# Editing a minibinder against TfoX

A phenylalanine, one residue from the end of the target's chain, lies in a short aromatic tail beside a patch of helical surface. The target is the competence protein TfoX from Anaerolineales, or possibly one domain of it, and the binder is a 71-residue helical miniprotein.

Target sequence: MAFLCSNMADSEPNSLLELGPKSTVWLADIGIQTHRELEEMGIVPAYCLLKAQGYPVSLNLLYALYGALHGIPWNKVPPEVKEQLQAEVEGFHFG

Starting binder: QPHERLSRRDLRRAFRIIREMMRELRENGEVDRRDVERLVARIESERLREVMMEIYEYLVRMAEARRRAAQ

Predicted complex (target, then binder):
Amino acid sequence: MAFLCSNMADSEPNSLLELGPKSTVWLADIGIQTHRELEEMGIVPAYCLLKAQGYPVSLNLLYALYGALHGIPWNKVPPEVKEQLQAEVEGFHFG
Amino acid sequence: QPHERLSRRDLRRAFRIIREMMRELRENGEVDRRDVERLVARIESERLREVMMEIYEYLVRMAEARRRAAQ
């Protein structure tokens, strides 16, 4: 079950760079430049705002956002977490 | 050009509203839909206003689910 907040270290503002340059630019466009800002927004709301802005978001991006908060690569996100995150975003209607 | 670009002002308002909703849910266990609607009404983009209400419903569902898991 995905929580809106995580237990990430509070003092690491730049670890979002692990997301790659494209995702970093997209997040900055919606006002997210640090782990604290992503944590405060929540990964699903951030994903929704990126999609609303018109970026071609993917489930891999969603998993990468989770991994960025938890300090793990997106491909090491547990399968049950991936399934939960997918279910959470599939419930949204973007028009 | 597939759709209207969201302004930085609207995105800043959205971020602030989301943060406030999460704070209210954390501290009070609830957040009044009417209060959220009033805040969201200040967002100029209709599409973003609709997305924000879906985010509200999502956050309420997640807070409720977290509460059940703690029982």

All structures and outcomes here come from computation, not from measurement.

At the start, the binder's N-terminal loop lies against the target's Ala52 and Gln53. Its first helix covers the target's Ile30, Glu37, Glu40 and Met41, while its third runs over Pro45 and Leu49 to the tail residues Phe92, His93 and Phe94. Each step edits the template, meaning the best design so far, and is compared with it.

## Step 1: Leu6→Phe + Glu50→Arg + Met62→Arg

Together, these edits increase the binder's predicted affinity for the target. In the binder's loop, Phe6 keeps leucine's packing on the target's Ala52 and Gln53 and its backbone hydrogen bond to Gln53. On the third helix, Arg50 reaches the target's Gly95, where glutamate had no stable contact, while Arg62 gives up methionine's faint touch on Glu88.

The binder's Glu54 also gains hydrogen bonds to the backbone of the target's Phe94 and Gly95. A larger nonpolar face in the loop and a positive charge near the target's C-terminus could both help, but no edit can be credited alone. This design becomes the template.

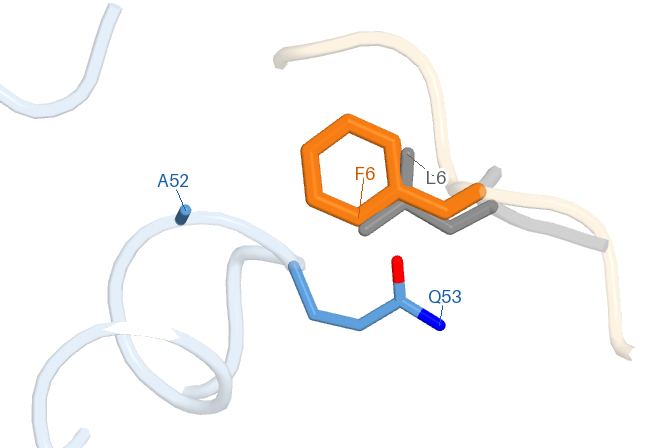
Leu6→Phe beside the target's Ala52 and Gln53, with the old side chain in gray, the new one in orange and target residues in blue. Here and below, any dashes link polar atoms that lie close in one sampled model; the discussion ignores those that don't recur across predictions.

## Step 2: Ile55→Leu

Ile55→Leu is predicted to be weaker than the template. On the binder's third helix, leucine still meets the target's Pro45, Leu49 and Phe92, and adds Cys48. However, the binder's Glu54 loses its bonds to the Phe94 and Gly95 backbone. Moving the side chain's branch point may alter how the helix sits, so an added contact need not mean a better fit. Ile55 stays.

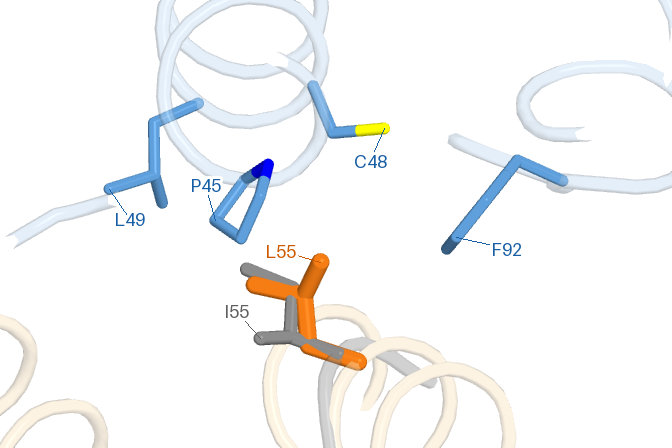
Ile55→Leu among the target's Pro45, Cys48, Leu49 and Phe92.

## Step 3: Arg5→Gln + Arg47→Asn + Leu48→Asn

This combination probably impairs binding severely. In the binder's loop, Gln5 loses arginine's packing and hydrogen bond with the target's Tyr55. On the third helix, Asn47 keeps a bond to the target's Ala52 backbone and bonds to Gly95 instead of packing on it. Asn48 bonds to the target's Gln53, where leucine only grazed Leu49.

Packing also disappears between the binder's Phe6 and the target's Ala52, and between Arg50 and Gly95. The new polar bonds seem poor compensation, though the blame cannot be divided. The template is unchanged.

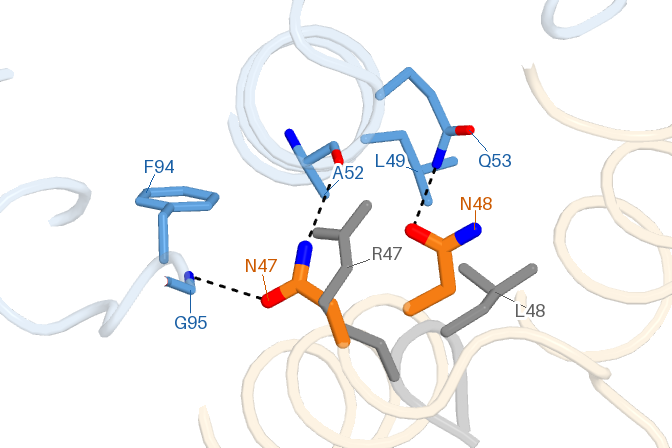
Arg47→Asn and Leu48→Asn near the target's Leu49, Ala52, Gln53, Phe94 and Gly95.

## Step 4: Phe6→Tyr

On this prediction, Phe6→Tyr would make binding much weaker. Tyrosine retains the loop's contacts with the target's Ala52 and Gln53 and adds a hydrogen bond to the Ala52 backbone. The binder's Arg5 forms a salt bridge with the target's Asp29, but Arg50 and Glu54 lose their contacts with the last residues of the target's tail. Accommodating the hydroxyl may shift the binder, although the local contacts do not explain so large a drop. Phe6 stays.

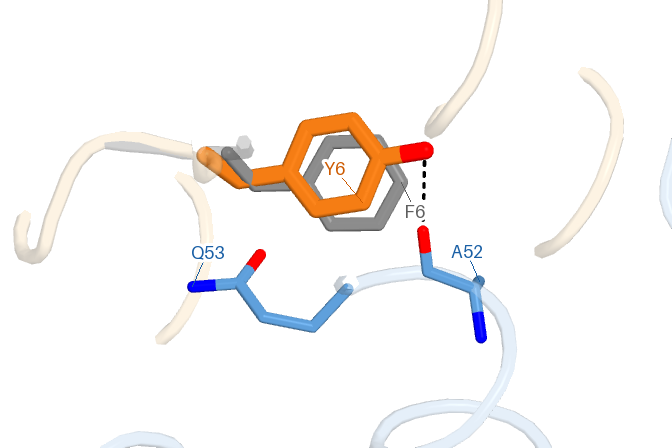
Phe6→Tyr beside the target's Ala52 and Gln53.

## Step 5: Phe6→His

Histidine at this position greatly decreases the binder's computed affinity. It makes no lasting contact with the target, so the packing on Ala52 and Gln53 and the backbone bond both go. The binder's Leu11 now meets Gln53, and Arg50 leaves Gly95. Taken with tyrosine, this suggests that the spot prefers a wholly nonpolar side chain, such as leucine or phenylalanine. The edit is dropped.

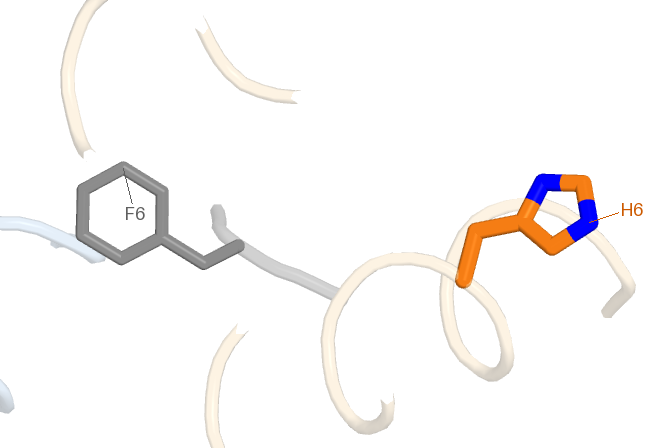
Phe6→His, with the old binder laid onto the new pose and no target residue near enough to draw.

## Step 6: Met22→His

Compared with the template, Met22→His is predicted to bind more strongly. On the binder's first helix, methionine only brushed the target's Glu39, Glu40 and Met41. Histidine makes a hydrogen bond to the Met41 backbone. Carbonyls near the end of a helix often lack partners, which may be why a polar donor suits this edge. The His22 design becomes the template.

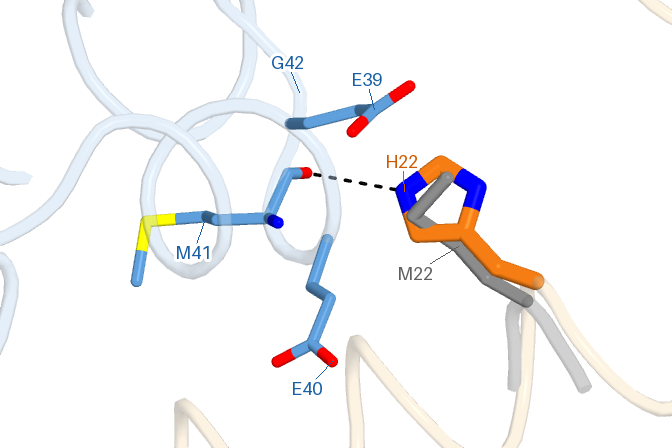
Met22→His near the target's Glu39, Glu40, Met41 and Gly42.

## Step 7: Phe6→Tyr + Phe15→Met + Arg19→Lys

These edits probably weaken binding a great deal. The binder's Tyr6 again bonds to the target's Ala52 backbone, and Arg50 and Glu54 again lose Gly95. On the first helix, Met15 keeps phenylalanine's contacts with the target's Gly31 and Met41 but not Glu37 or Glu40. Lys19 preserves the salt bridge to Glu40. Tyr6 alone was very costly in step 4, so this result says little about its companions. None is kept.

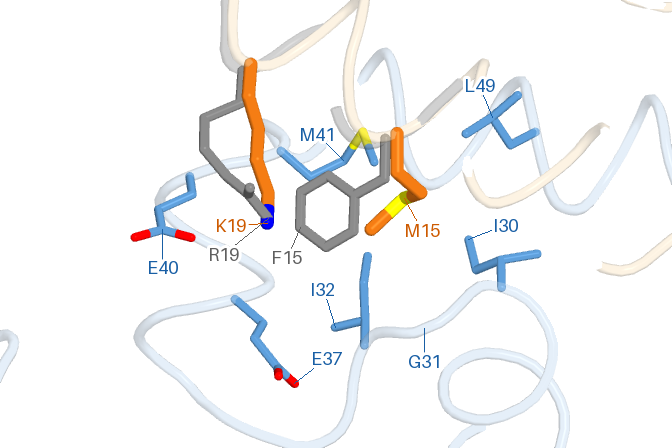
Phe15→Met and Arg19→Lys near the target's Gly31, Glu37, Glu40 and Met41.

## Step 8: Leu59→Glu

By this calculation, Leu59→Glu would leave binding about the same. Leucine on the binder's third helix only skims the target's Pro45, and glutamate skims Pro45 and Met41. The binder's His22 exchanges its bond to Met41 for packing. Position 59 seems peripheral enough to tolerate a charge. The template keeps leucine.

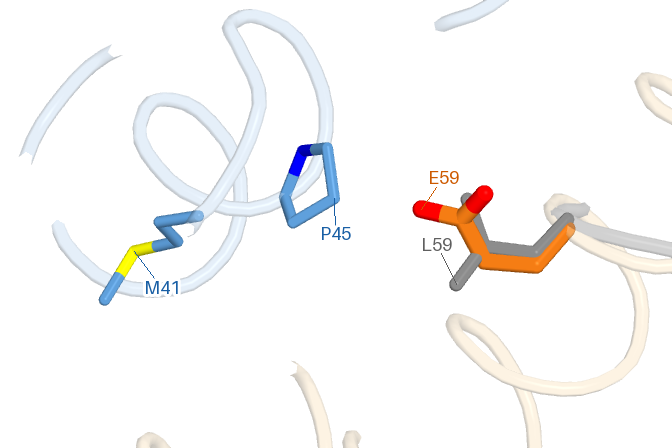
Leu59→Glu near the target's Met41 and Pro45.

## Step 9: Val51→Pro

Proline here lowers the binder's predicted affinity. Like valine, it rests on the target's Ala52 and Phe94, but the binder's neighboring Arg50 loses Gly95 and Glu54 loses its bond to Phe94. Proline has no backbone NH and may distort the third helix where it meets the tail. Val51 stays.

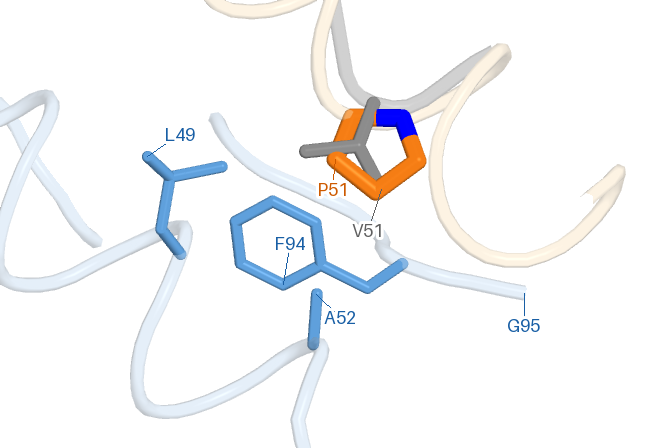
Val51→Pro among the target's Leu49, Ala52, Phe94 and Gly95.

## Step 10: Arg8→Trp + Ile18→Leu + Glu54→Arg

The edited binder is predicted to be far weaker than the template. Position 8, on the first helix, makes no stable contact before or after. Leu18 keeps isoleucine's packing on the target's Met41 and adds Pro45. Arg54 retains the target's Phe92 but loses the His93 packing and all of glutamate's bonds to the tail backbone.

Arginine's side chain cannot accept hydrogen bonds as glutamate's can, making it a plausible cause, though it is not tested alone. The edits are discarded.

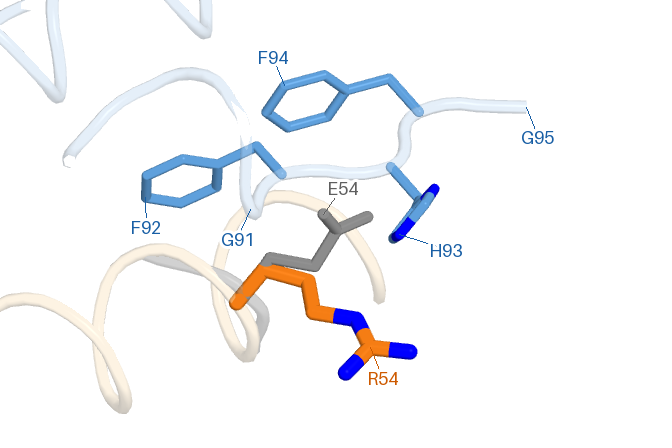
Glu54→Arg beside the target's tail, from Gly91 to Gly95.

## Step 11: Arg12→Lys + His22→Lys + Asp32→Pro

This set probably makes little difference to binding. The binder's positions 12, on the first helix, and 32, in a loop, have no regular target partner in either form. Lys22 replaces histidine's bond to the target's Met41 backbone with bonds to the Glu39 and Glu40 backbone, apparently an even trade. The template stands.

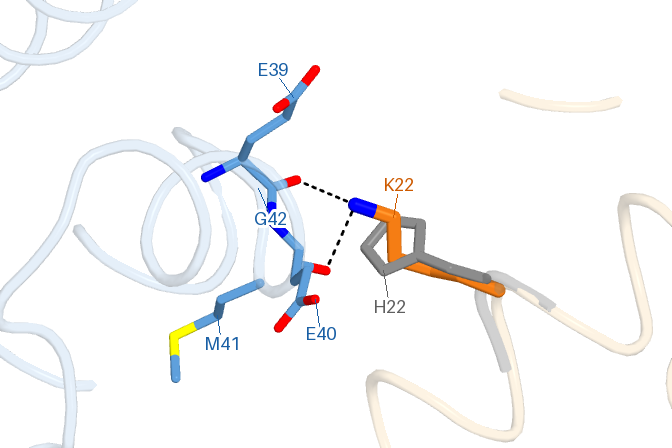
His22→Lys near the target's Glu39, Glu40, Met41 and Gly42.

## Step 12: Arg19→Leu + His22→Lys + Arg62→Met

With these edits, modelled binding would be essentially no different. The binder's Leu19 packs on the target's Glu40 in place of arginine's salt bridge, and Phe15 loses touch with Glu40. Lys22 bonds to the target's Glu40 and Met41 backbone, and Met62 gains packing on Glu88. The salt bridge looks dispensable, unless the other changes offset its loss. Nothing is carried forward.

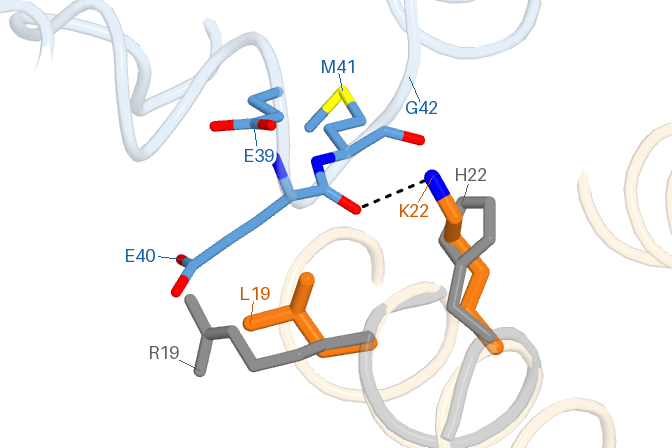
His22→Lys and Arg19→Leu near the target's Glu39, Glu40, Met41 and Gly42.

## Step 13: Val51→Ser

Val51→Ser decreases the binder's expected affinity. Valine packs against the target's Ala52 and Phe94, whereas the smaller, polar serine hardly reaches Ala52 and loses Phe94. The binder's Arg50 also leaves Gly95. Together with proline, this suggests a need for nonpolar bulk on a regular helical backbone. Valine remains.

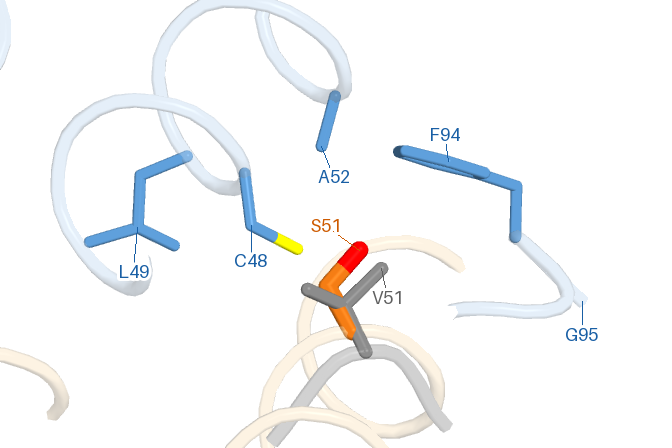
Val51→Ser near the target's Cys48, Leu49, Ala52, Phe94 and Gly95.

## Step 14: Glu24→Asp

Glu24→Asp and the template are predicted to be about equivalent. Neither acid, on the binder's first helix, engages the target, and the charge is conserved. The binder's Ile55 loses contact with the target's Phe92 at no evident cost. Glu24 stays.

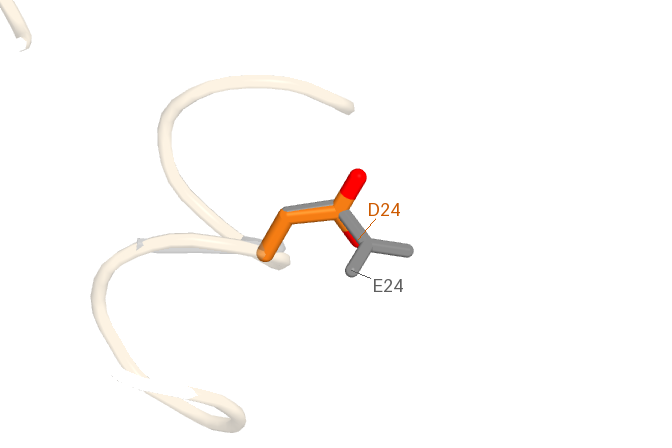
Glu24→Asp, with no target residue near enough to draw.

## Step 15: His22→Lys

On its own, His22→Lys probably has little effect on binding. The binder's lysine bonds to the target's Glu39 and Glu40 backbone rather than Met41, and Ile55 again loses Phe92. Either polar donor appears to serve on this stretch of backbone. The template keeps histidine.

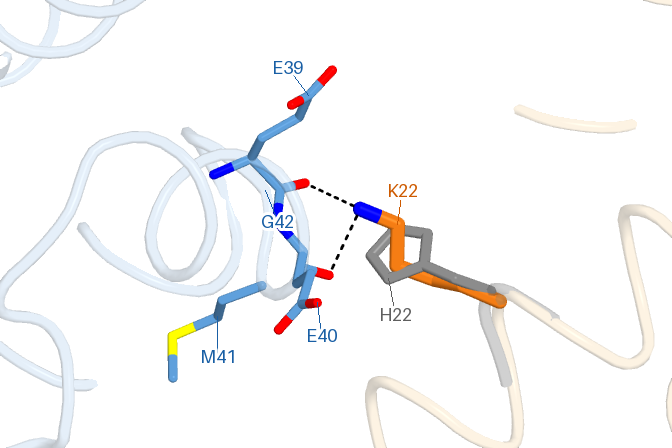
His22→Lys beside the target's residues Glu39 to Gly42.

## Step 16: Arg5→Leu + Phe15→Lys + Glu54→Gln

On this prediction, these edits would leave binding roughly unchanged. The binder's Leu5 keeps the target's Gln53 but loses Tyr55. Lys15 still packs on the target's Met41, and trades phenylalanine's other packing for a salt bridge with Glu37 and a bond to the Gly31 backbone. Gln54 holds the target's Phe92 and His93 but loses the bonds to Phe94 and Gly95.

The binder's Arg50 now bonds to Gly95 instead of packing on it, and Val51 loses Phe94. New polar contacts may balance these losses, so the template's exact hold on the tail is evidently not essential. The template is retained.

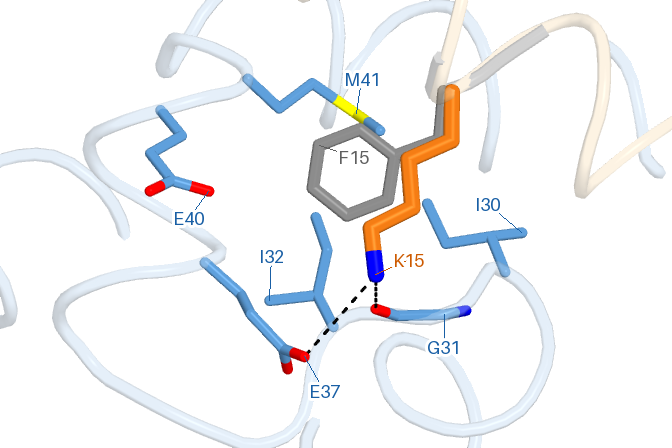
Phe15→Lys near the target's Gly31, Glu37, Glu40 and Met41.

## What this target wants from a binder

The best design is the one from step 6, carrying Leu6→Phe + Met22→His + Glu50→Arg + Met62→Arg. It is predicted to bind much more strongly than the start, with a confidently modelled interface.

Final binder: QPHERFSRRDLRRAFRIIREMHRELRENGEVDRRDVERLVARIESERLRRVMMEIYEYLVRRAEARRRAAQ

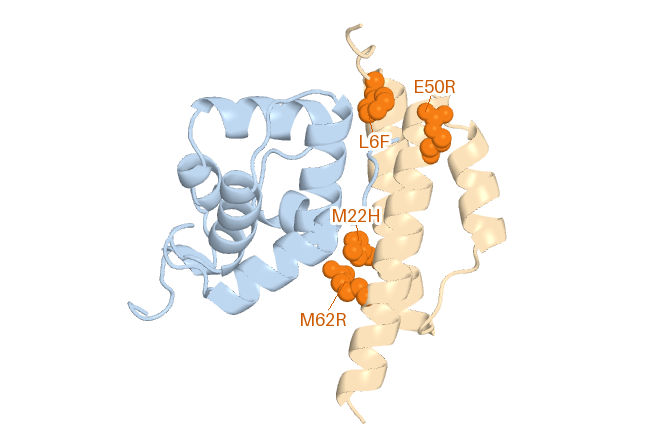
The final complex, with the target in pale blue, the binder in pale orange and side chains that differ from the start as orange spheres.

The predictions favor a nonpolar center with closely matched shapes: the binder's Phe6 on the target's Ala52 and Gln53, Val51 on Ala52 and Phe94, and Ile55 on Pro45, Leu49 and Phe92. The binder's Leu11 on Ile30 and Tyr58 on Val44, Pro45, Glu88 and Phe92 extend this surface, though neither is varied.

Around that center, they favor polar side chains that meet the target's backbone: histidine or lysine at binder position 22, and glutamate, or perhaps glutamine, at 54. The binder's Arg47 and Arg50 accompany these near the tail, but their separate contributions are unknown. Positions 24 and 59 tolerate the edits tried, as do 5, 12, 15, 19, 32 and 62 in certain combinations.

The predictions argue against polar rings at binder position 6, proline or serine at 51 and leucine at 55. Less certainly, they disfavor arginine at 54 and asparagines at 47 and 48.